Mutating a minibinder against a Sphingobacterium HPt domain-containing protein

The starting design is a 91-residue minibinder that lays its first and third helices against a mostly helical surface of an HPt domain-containing protein from Sphingobacterium. All structures and binding outcomes here are computed predictions, with no assay behind them.

Target sequence, possibly one domain of the protein: MSKYLYIQPDLIKNNMFGDDQMIKTFIGMYLTHCQTDFNNLSQAVEQQDLAEISSKAHHMKPTMAYIGAKELHVQFQVLETAARRGTDLALILPLFHDLKKQFNHVMMELDHFYSSLS

Starting design: SLEAVLERIFRLLSNAATILEILLENYAGGSSDLQEDLREFIRVAAEARRELEKPRNAEEVERKFAAYKTTIISRMRDILRRMAEEEEARQ

Co-folded model of the target and the binder:
């Protein structure tokens, strides 16, 4: 069974031309920025601001593809679309809850991968 | 095949540029020097794409890409390193 269930380390390595230093630098920056951006999305959800939820979810999507987190990318897309269409907040909150769980799993895998690099 | 090799290489170049754009866009306070270096990286990648469409077989494409690869990797590594240094200096 693969050690990584939610990210694709081979994809990340390929995108960085197999350069371990670039991989480590990329993931280190990614962990910091992605957590900050997710916190901003979480805050928009707490404030019940649908426009901000849509905007922040939109900004999260592009980087998910480059770590191979396809399911999380889909979940950000679903959340963005629901918020943009004015979906009842009671339906948005479960979507965000599930997304947050997946995001935390992805971040844990990235941290493990980062620590495994020499 | 020629088509497969070109697709692989173009995907690598496109992904590298997009990754750098995303990081720089999301990194508050990215310097004008880094933004210019990103624009130059994109220009170099575009030149490589144009030149790699000229050979008529996969072996020549791979050989020509190897010549561009050193520069592309060096530029990308430098941009990433400097982004990380600028971010840490803000701490």
């Amino acid at each position: 069974m693969s050690k990584y269930l939610y990210i694709q380390p081979d994809l990340i390595k390929n995108n960085m031309f197999g350069d371990d230093q670039m991989i480590k630098t990329f993931i280190g920056m990614y962990l910091t920025h992605c957590q900050t951006d997710f916190n901003n999305l979480s805050q928009a959800v707490e404030q019940q601001d649908l426009a901000e939820i849509s905007s922040k979810a939109h900004h999260m999507k592009p980087t998910m593809a480059y770590i191979g987190a396809k399911e999380l990318h889909v979940q950000f897309q679903v959340l963005e679309t629901a918020a943009r269409r004015g979906t009842d907040l009671a339906l948005i909150l479960p979507l965000f809850h599930d997304l947050k769980k997946q995001f935390n799993h992805v971040m844990m895998e990235l941290d493990h991968f980062y620590s495994s690099l020499s | 095949s020629l088509e497969a090799v070109l697709e692989r290489i173009f995907r690598l170049l496109s992904n590298a540029a997009t990754i750098l754009e995303i990081l720089l866009e999301n990194y508050a306070g990215g310097s004008s020097d880094l933004q210019e270096d990103l624009r130059e990286f994109i220009r170099v990648a575009a030149e490589a794409r144009r030149e790699l469409e000229k050979p008529r077989n996969a072996e020549e494409v791979e050989r020509k890409f190897a010549a561009y690869k050193t520069t592309i990797i060096s530029r990308m590594r430098d941009i990433l390193r400097r982004m990380a240094e600028e971010e840490e200096a803000r701490q």

On binder helix 1, I19 nestles among target N15, M16, F26 and Y66, with I22 and L23 extending this largely nonpolar patch. The binder's own N15 hydrogen-bonds to target N15. On binder helix 3, M76 lies against target M16, F17 and M22, R77 forms a salt bridge with target D19, and E87 hydrogen-bonds to target H33.

1. What does I72L, on helix 3, do to binding? The mutant is predicted to bind more weakly than the start. Isoleucine rests against the target's loop residue F17, whereas leucine finds no lasting partner, and binder Y27 and E87 lose target H33. The two side chains are equal in size, so shape probably matters here.

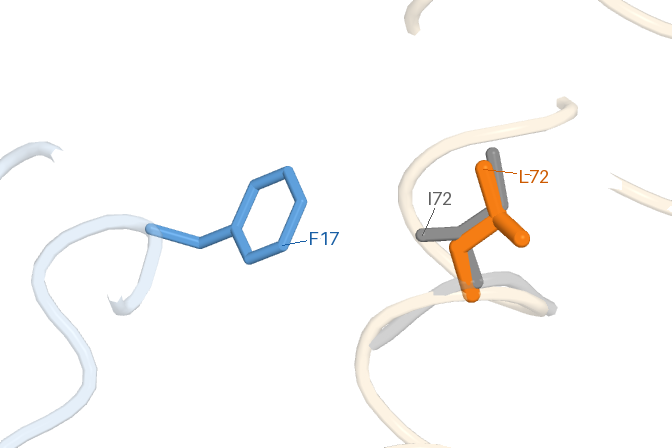
I72L beside target F17, with the old side chain in gray, the new one in orange and the target in blue. In every panel, a dashed line is a polar contact in that particular model; the text goes by what most predictions agree on, which may be fewer bonds.

2. How does I19Y, on helix 1, compare with the start? Predicted binding is weaker. Tyrosine keeps target M16 and Y66 but gives up N15 and F26, and binder T18 loses target Y66. The bulky ring seems to fit this nook poorly.

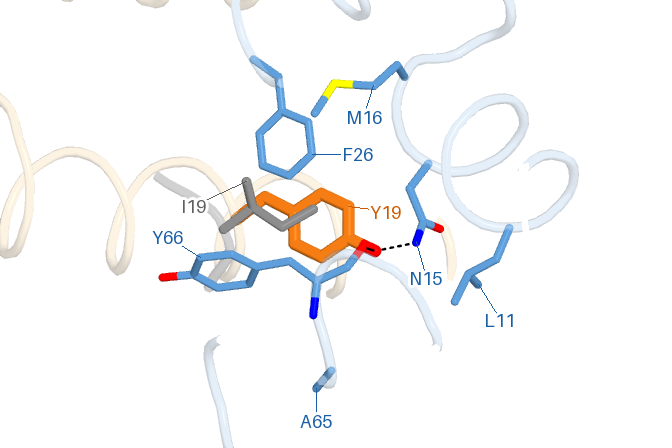
I19Y among target L11, N15, M16, F26, A65 and Y66.

3. What about the smaller I19V? It too is predicted to bind more weakly. One carbon shorter than isoleucine, valine reaches target F26 and Y66 but no longer N15 or M16. With round 2, this suggests a space suited to isoleucine's size and shape.

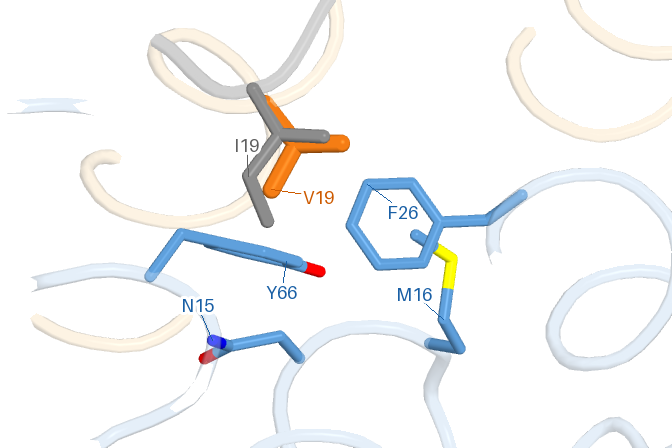
I19V with target N15, M16, F26 and Y66.

4. What follows from L23N, a turn further along helix 1? The design is predicted to bind far more weakly than the start. Leucine sits against target F26, while asparagine only grazes F26, M29 and Y66. A polar amide is likely a poor partner for these aromatic and greasy side chains.

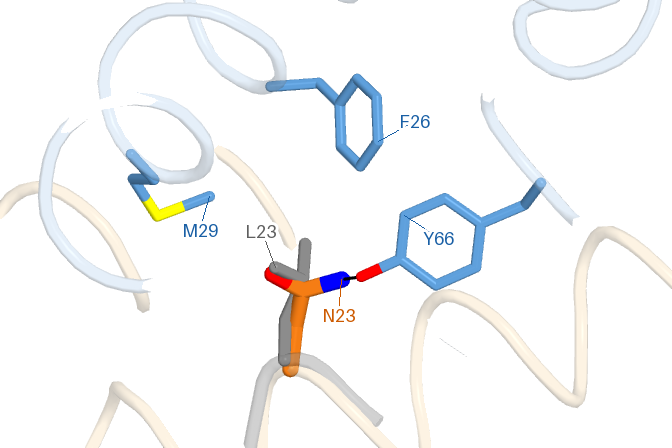
L23N near target F26, M29 and Y66.

5. How does Y27T, on helix 1, fare? It is predicted to bind more tightly and becomes the best design so far. Threonine touches target H33 as tyrosine did, and binder N26 now joins it, although binder A16, A84 and E87 pack less against the target. Removing the large ring may let this end of the helix settle around H33.

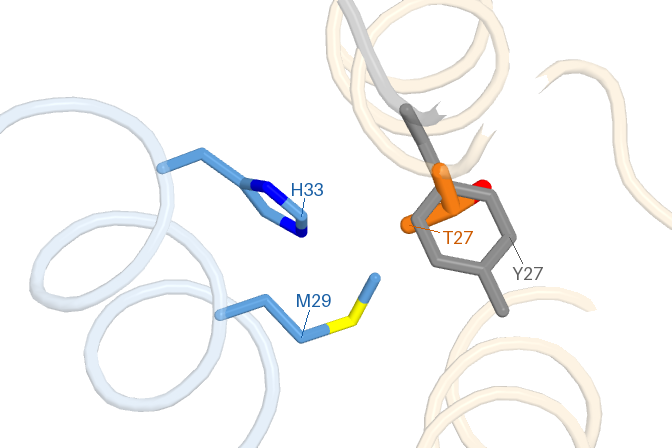
Y27T beside target M29 and H33.

6. With Y27T carried forward, what does E62R on helix 3 do? Predicted binding becomes far weaker. Neither side chain has a persistent target partner, and the changes elsewhere are gains, including a hydrogen bond from binder N26 to target D37. The contacts do not explain the cost of this charge reversal.

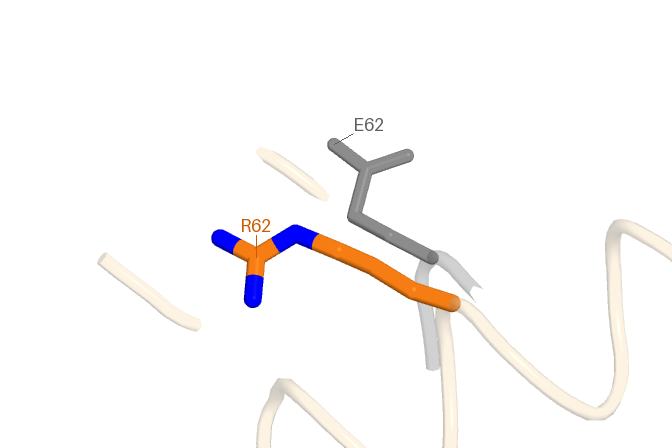
E62R, with no target residue near enough to draw.

7. What happens with L12I+F65G+K69R, spread over helices 1 and 3? This variant is predicted to bind far more weakly than the best design so far. Beforehand, binder L12 meets target N14, while binder K69 leans on target F17 and binder F65 skims it. Afterward, the binder cannot be placed reliably. Glycine might destabilize helix 3, but no single mutation can be blamed.

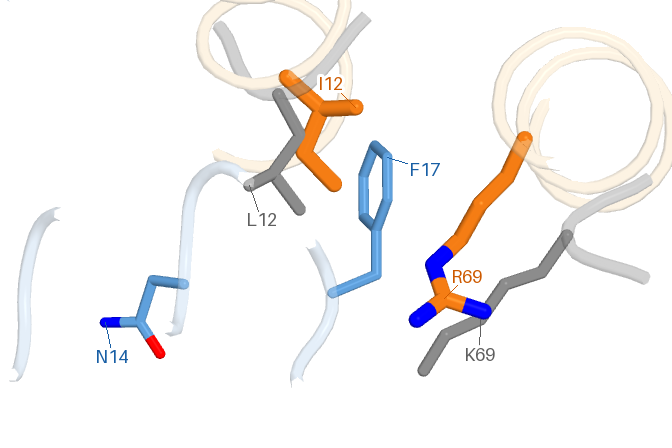
L12I+K69R with target N14 and F17.

8. Does R81V, on helix 3, make a difference? Yes, it is predicted to bind more weakly. Arginine has no regular target contact, and valine merely brushes target Q21 and T25. Binder R77 and A84 even gain contacts, so the interface offers no clear reason. Valine's lower preference for helices is one possibility.

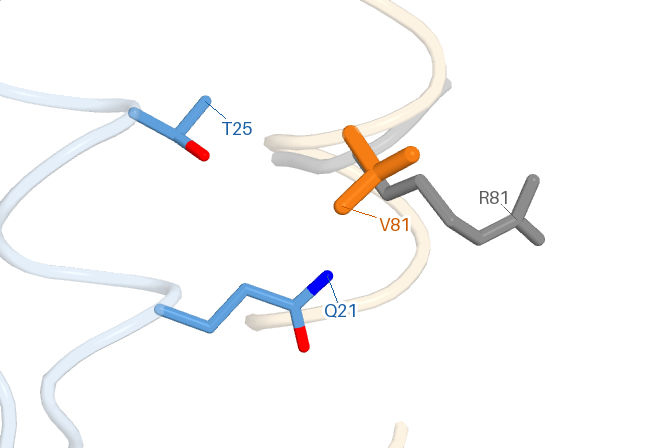
R81V near target Q21 and T25.

9. What is the effect of R77P, on the same helix? The mutant is predicted to bind much more weakly. Arginine pairs with D19 in a target loop and lies against target M22, but with proline the model finds no dependable arrangement. Proline cannot form that salt bridge and tends to break helices, and either could contribute.

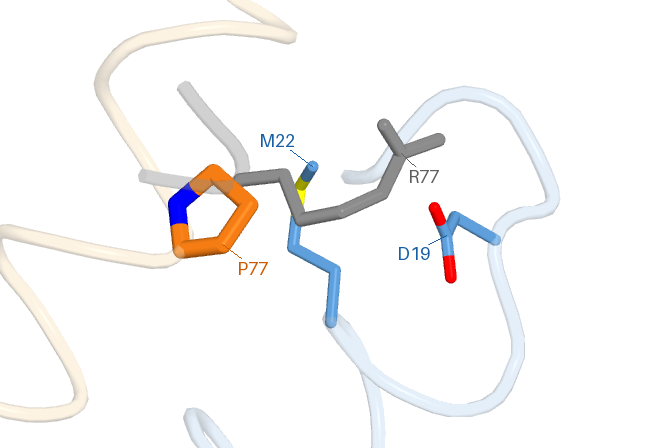
R77P with target D19 and M22.

10. How does the neighboring M76W turn out? Binding is predicted to be far weaker. Flexible methionine fits among target M16, F17 and M22, whereas the tryptophan variant's position on the target is uncertain. A rigid double ring is probably too large for this spot.

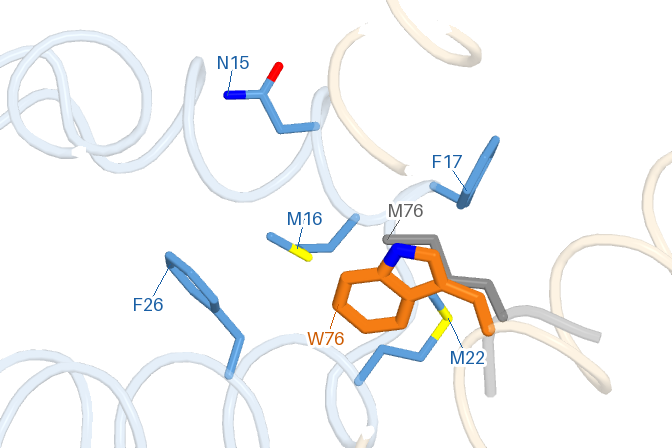
M76W among target N15, M16, F17, M22 and F26.

11. What does I73R, also on helix 3, change? Predicted binding stays about the same, and the mutation is not kept. Both residues touch target F17, which binder L12 now meets too. The nonpolar stem of arginine may stand in for isoleucine.

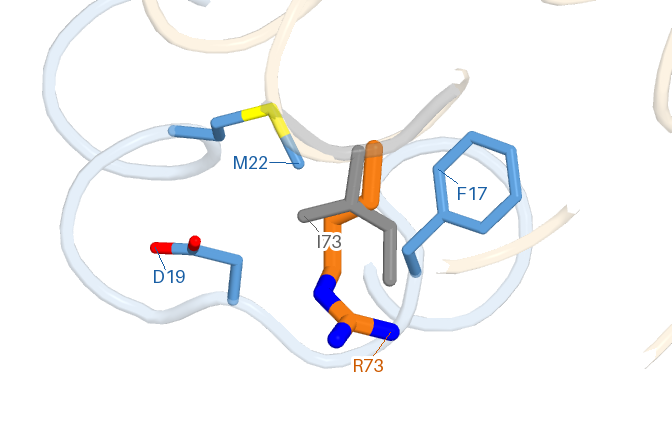
I73R with target F17, D19 and M22.

12. What comes of A16S+A17V+T18G, on helix 1? The trio is predicted to bind more tightly and joins Y27T in the best design so far. Position 16 touches the target only lightly before and after, position 17 has no stable contact, and G18 loses most of threonine's contact with target Y66. However, binder L12 gains target N15 and F17, and binder N15 now nestles against target N15. The helix may seat better, though the credit cannot be divided among the mutations.

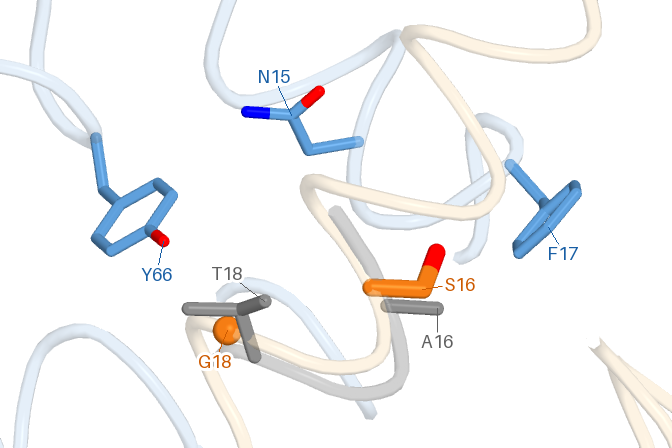
A16S+T18G beside target N15, F17 and Y66.

13. How does I22V, on helix 1, affect that design? It is predicted to bind more tightly, so the mutation is carried forward. Valine keeps target P62 and Y66 while letting go of T63. Binder L23 shifts from target F26 to Y30, binder N26 gains a hydrogen bond to target H33, and binder R77 reaches target Q21. The shorter side chain plausibly gives its neighbors room to adjust.

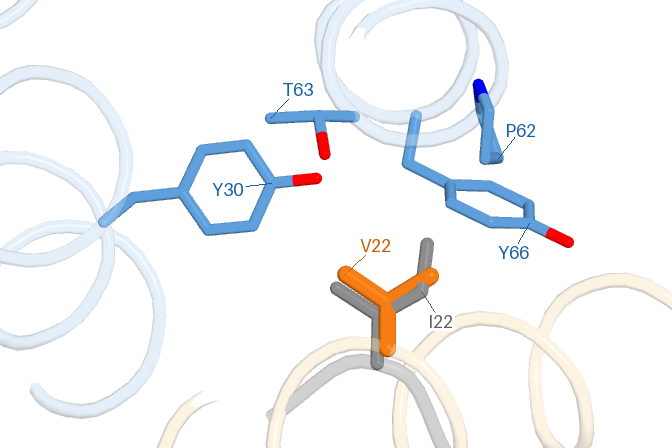
I22V with target Y30, P62, T63 and Y66.

14. Where does L23R+R81Q+E87A lead? To a design predicted to bind far more weakly than the best so far. R23 keeps leucine's target partners M29 and Y30 and adds F26, but brings a charge into a largely nonpolar patch. On helix 3, position 81 stays marginal, and A87 loses glutamate's hydrogen bond to target H33. The new charge and the lost bond are both plausible causes.

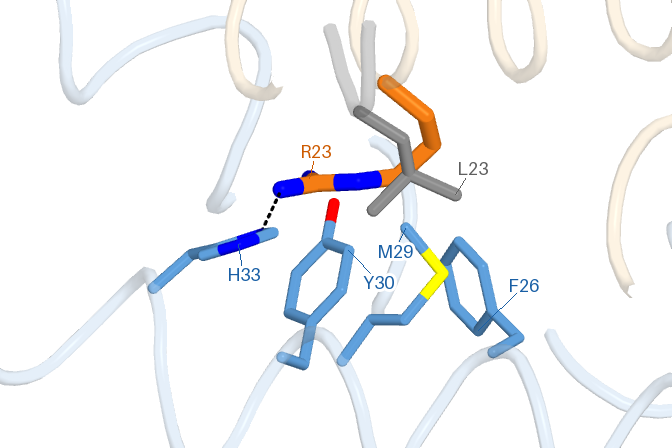
L23R among target F26, M29, Y30 and H33.

15. How does L12N+N26K+M83I compare with the best design so far? It is predicted to bind more weakly. N12 only skims target N14, where leucine rested. Binder N26 hydrogen-bonds to target H33, D37 and H59, and lysine trades these bonds for a salt bridge to D37 while still touching H33. Position 83, on helix 3, keeps target M29. The salt bridge may not repay the combined losses.

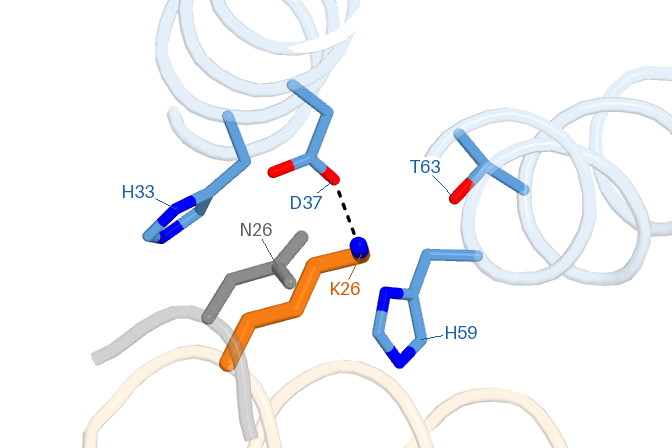
N26K with target H33, D37, H59 and T63.

16. And L12N+N26K+I72L? This combination is also predicted to bind more weakly than the best design so far. Here N12 hydrogen-bonds to the backbone of target N14, and K26 makes polar links to target H33, D37 and H59. Yet L72 scarcely reaches target F17, echoing round 1, and binder V22 loses target Y66. Lost nonpolar contact may be responsible, though this round isolates no mutation.

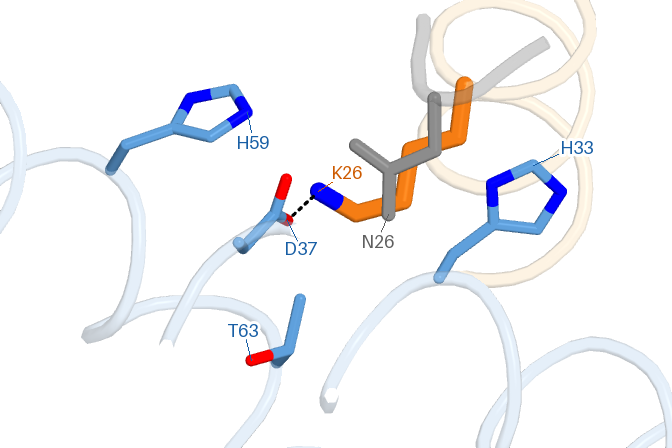
N26K in this combination, beside target H33, D37, H59 and T63.

17. What does K69R+I72M+L80H, all on helix 3, produce? A variant predicted to bind far more weakly. R69 retains target F17, but M72 loses it, and H80 meets target M29 instead of leucine's partner M22. On helix 1, I19 loses target M16 and N26 its hydrogen bond to target H33. Together the mutations appear to disturb the seating of both helices.

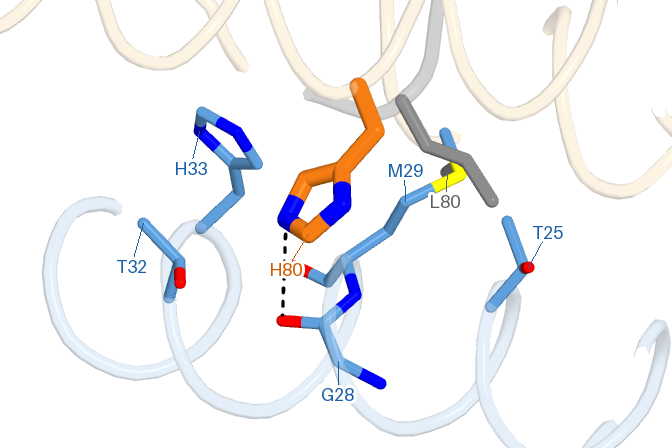
L80H, with the old binder laid onto the new pose, near target T25, G28, M29, T32 and H33.

The best design overall comes from round 13 and carries A16S+A17V+T18G+I22V+Y27T. It is predicted to bind far more tightly than the start, with a confidently modelled interface.

Final design: SLEAVLERIFRLLSNSVGILEVLLENTAGGSSDLQEDLREFIRVAAEARRELEKPRNAEEVERKFAAYKTTIISRMRDILRRMAEEEEARQ

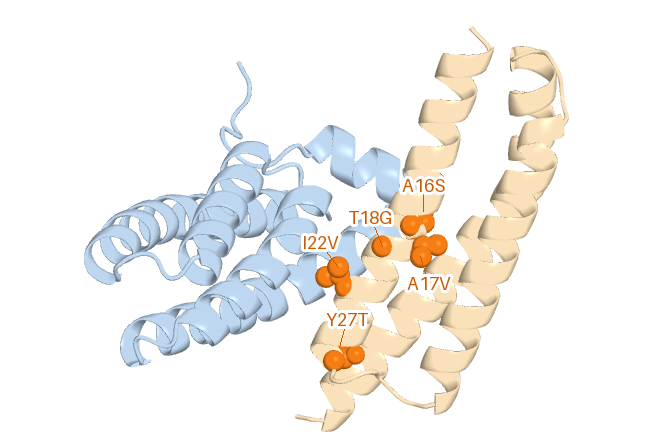
The whole final complex, with the target in pale blue, the binder in pale orange and side chains that differ from the start as orange spheres.

Against this target, the predictions favor a core of medium-sized nonpolar side chains. Binder I19 and M76 cover target M16, F17, M22, F26 and Y66, while binder I72 holds target F17, L23 lies on target M29 and Y30, and L80 on target M22. Smaller side chains are favored at binder positions 22 and 27, namely valine and threonine, and S16, V17 and G18 are favored as a group. Around the core, the preferred design keeps binder R77 paired with target D19, E87 bonded to target H33, and N26 linked to target H33, D37 and H59.

The predictions tolerate arginine at binder position 73. They disfavor large rings at 19 and 76, valine at 19 or 81, leucine at 72, a polar residue at 23, proline at 77 and arginine at 62, even though that position makes no lasting contact with the target.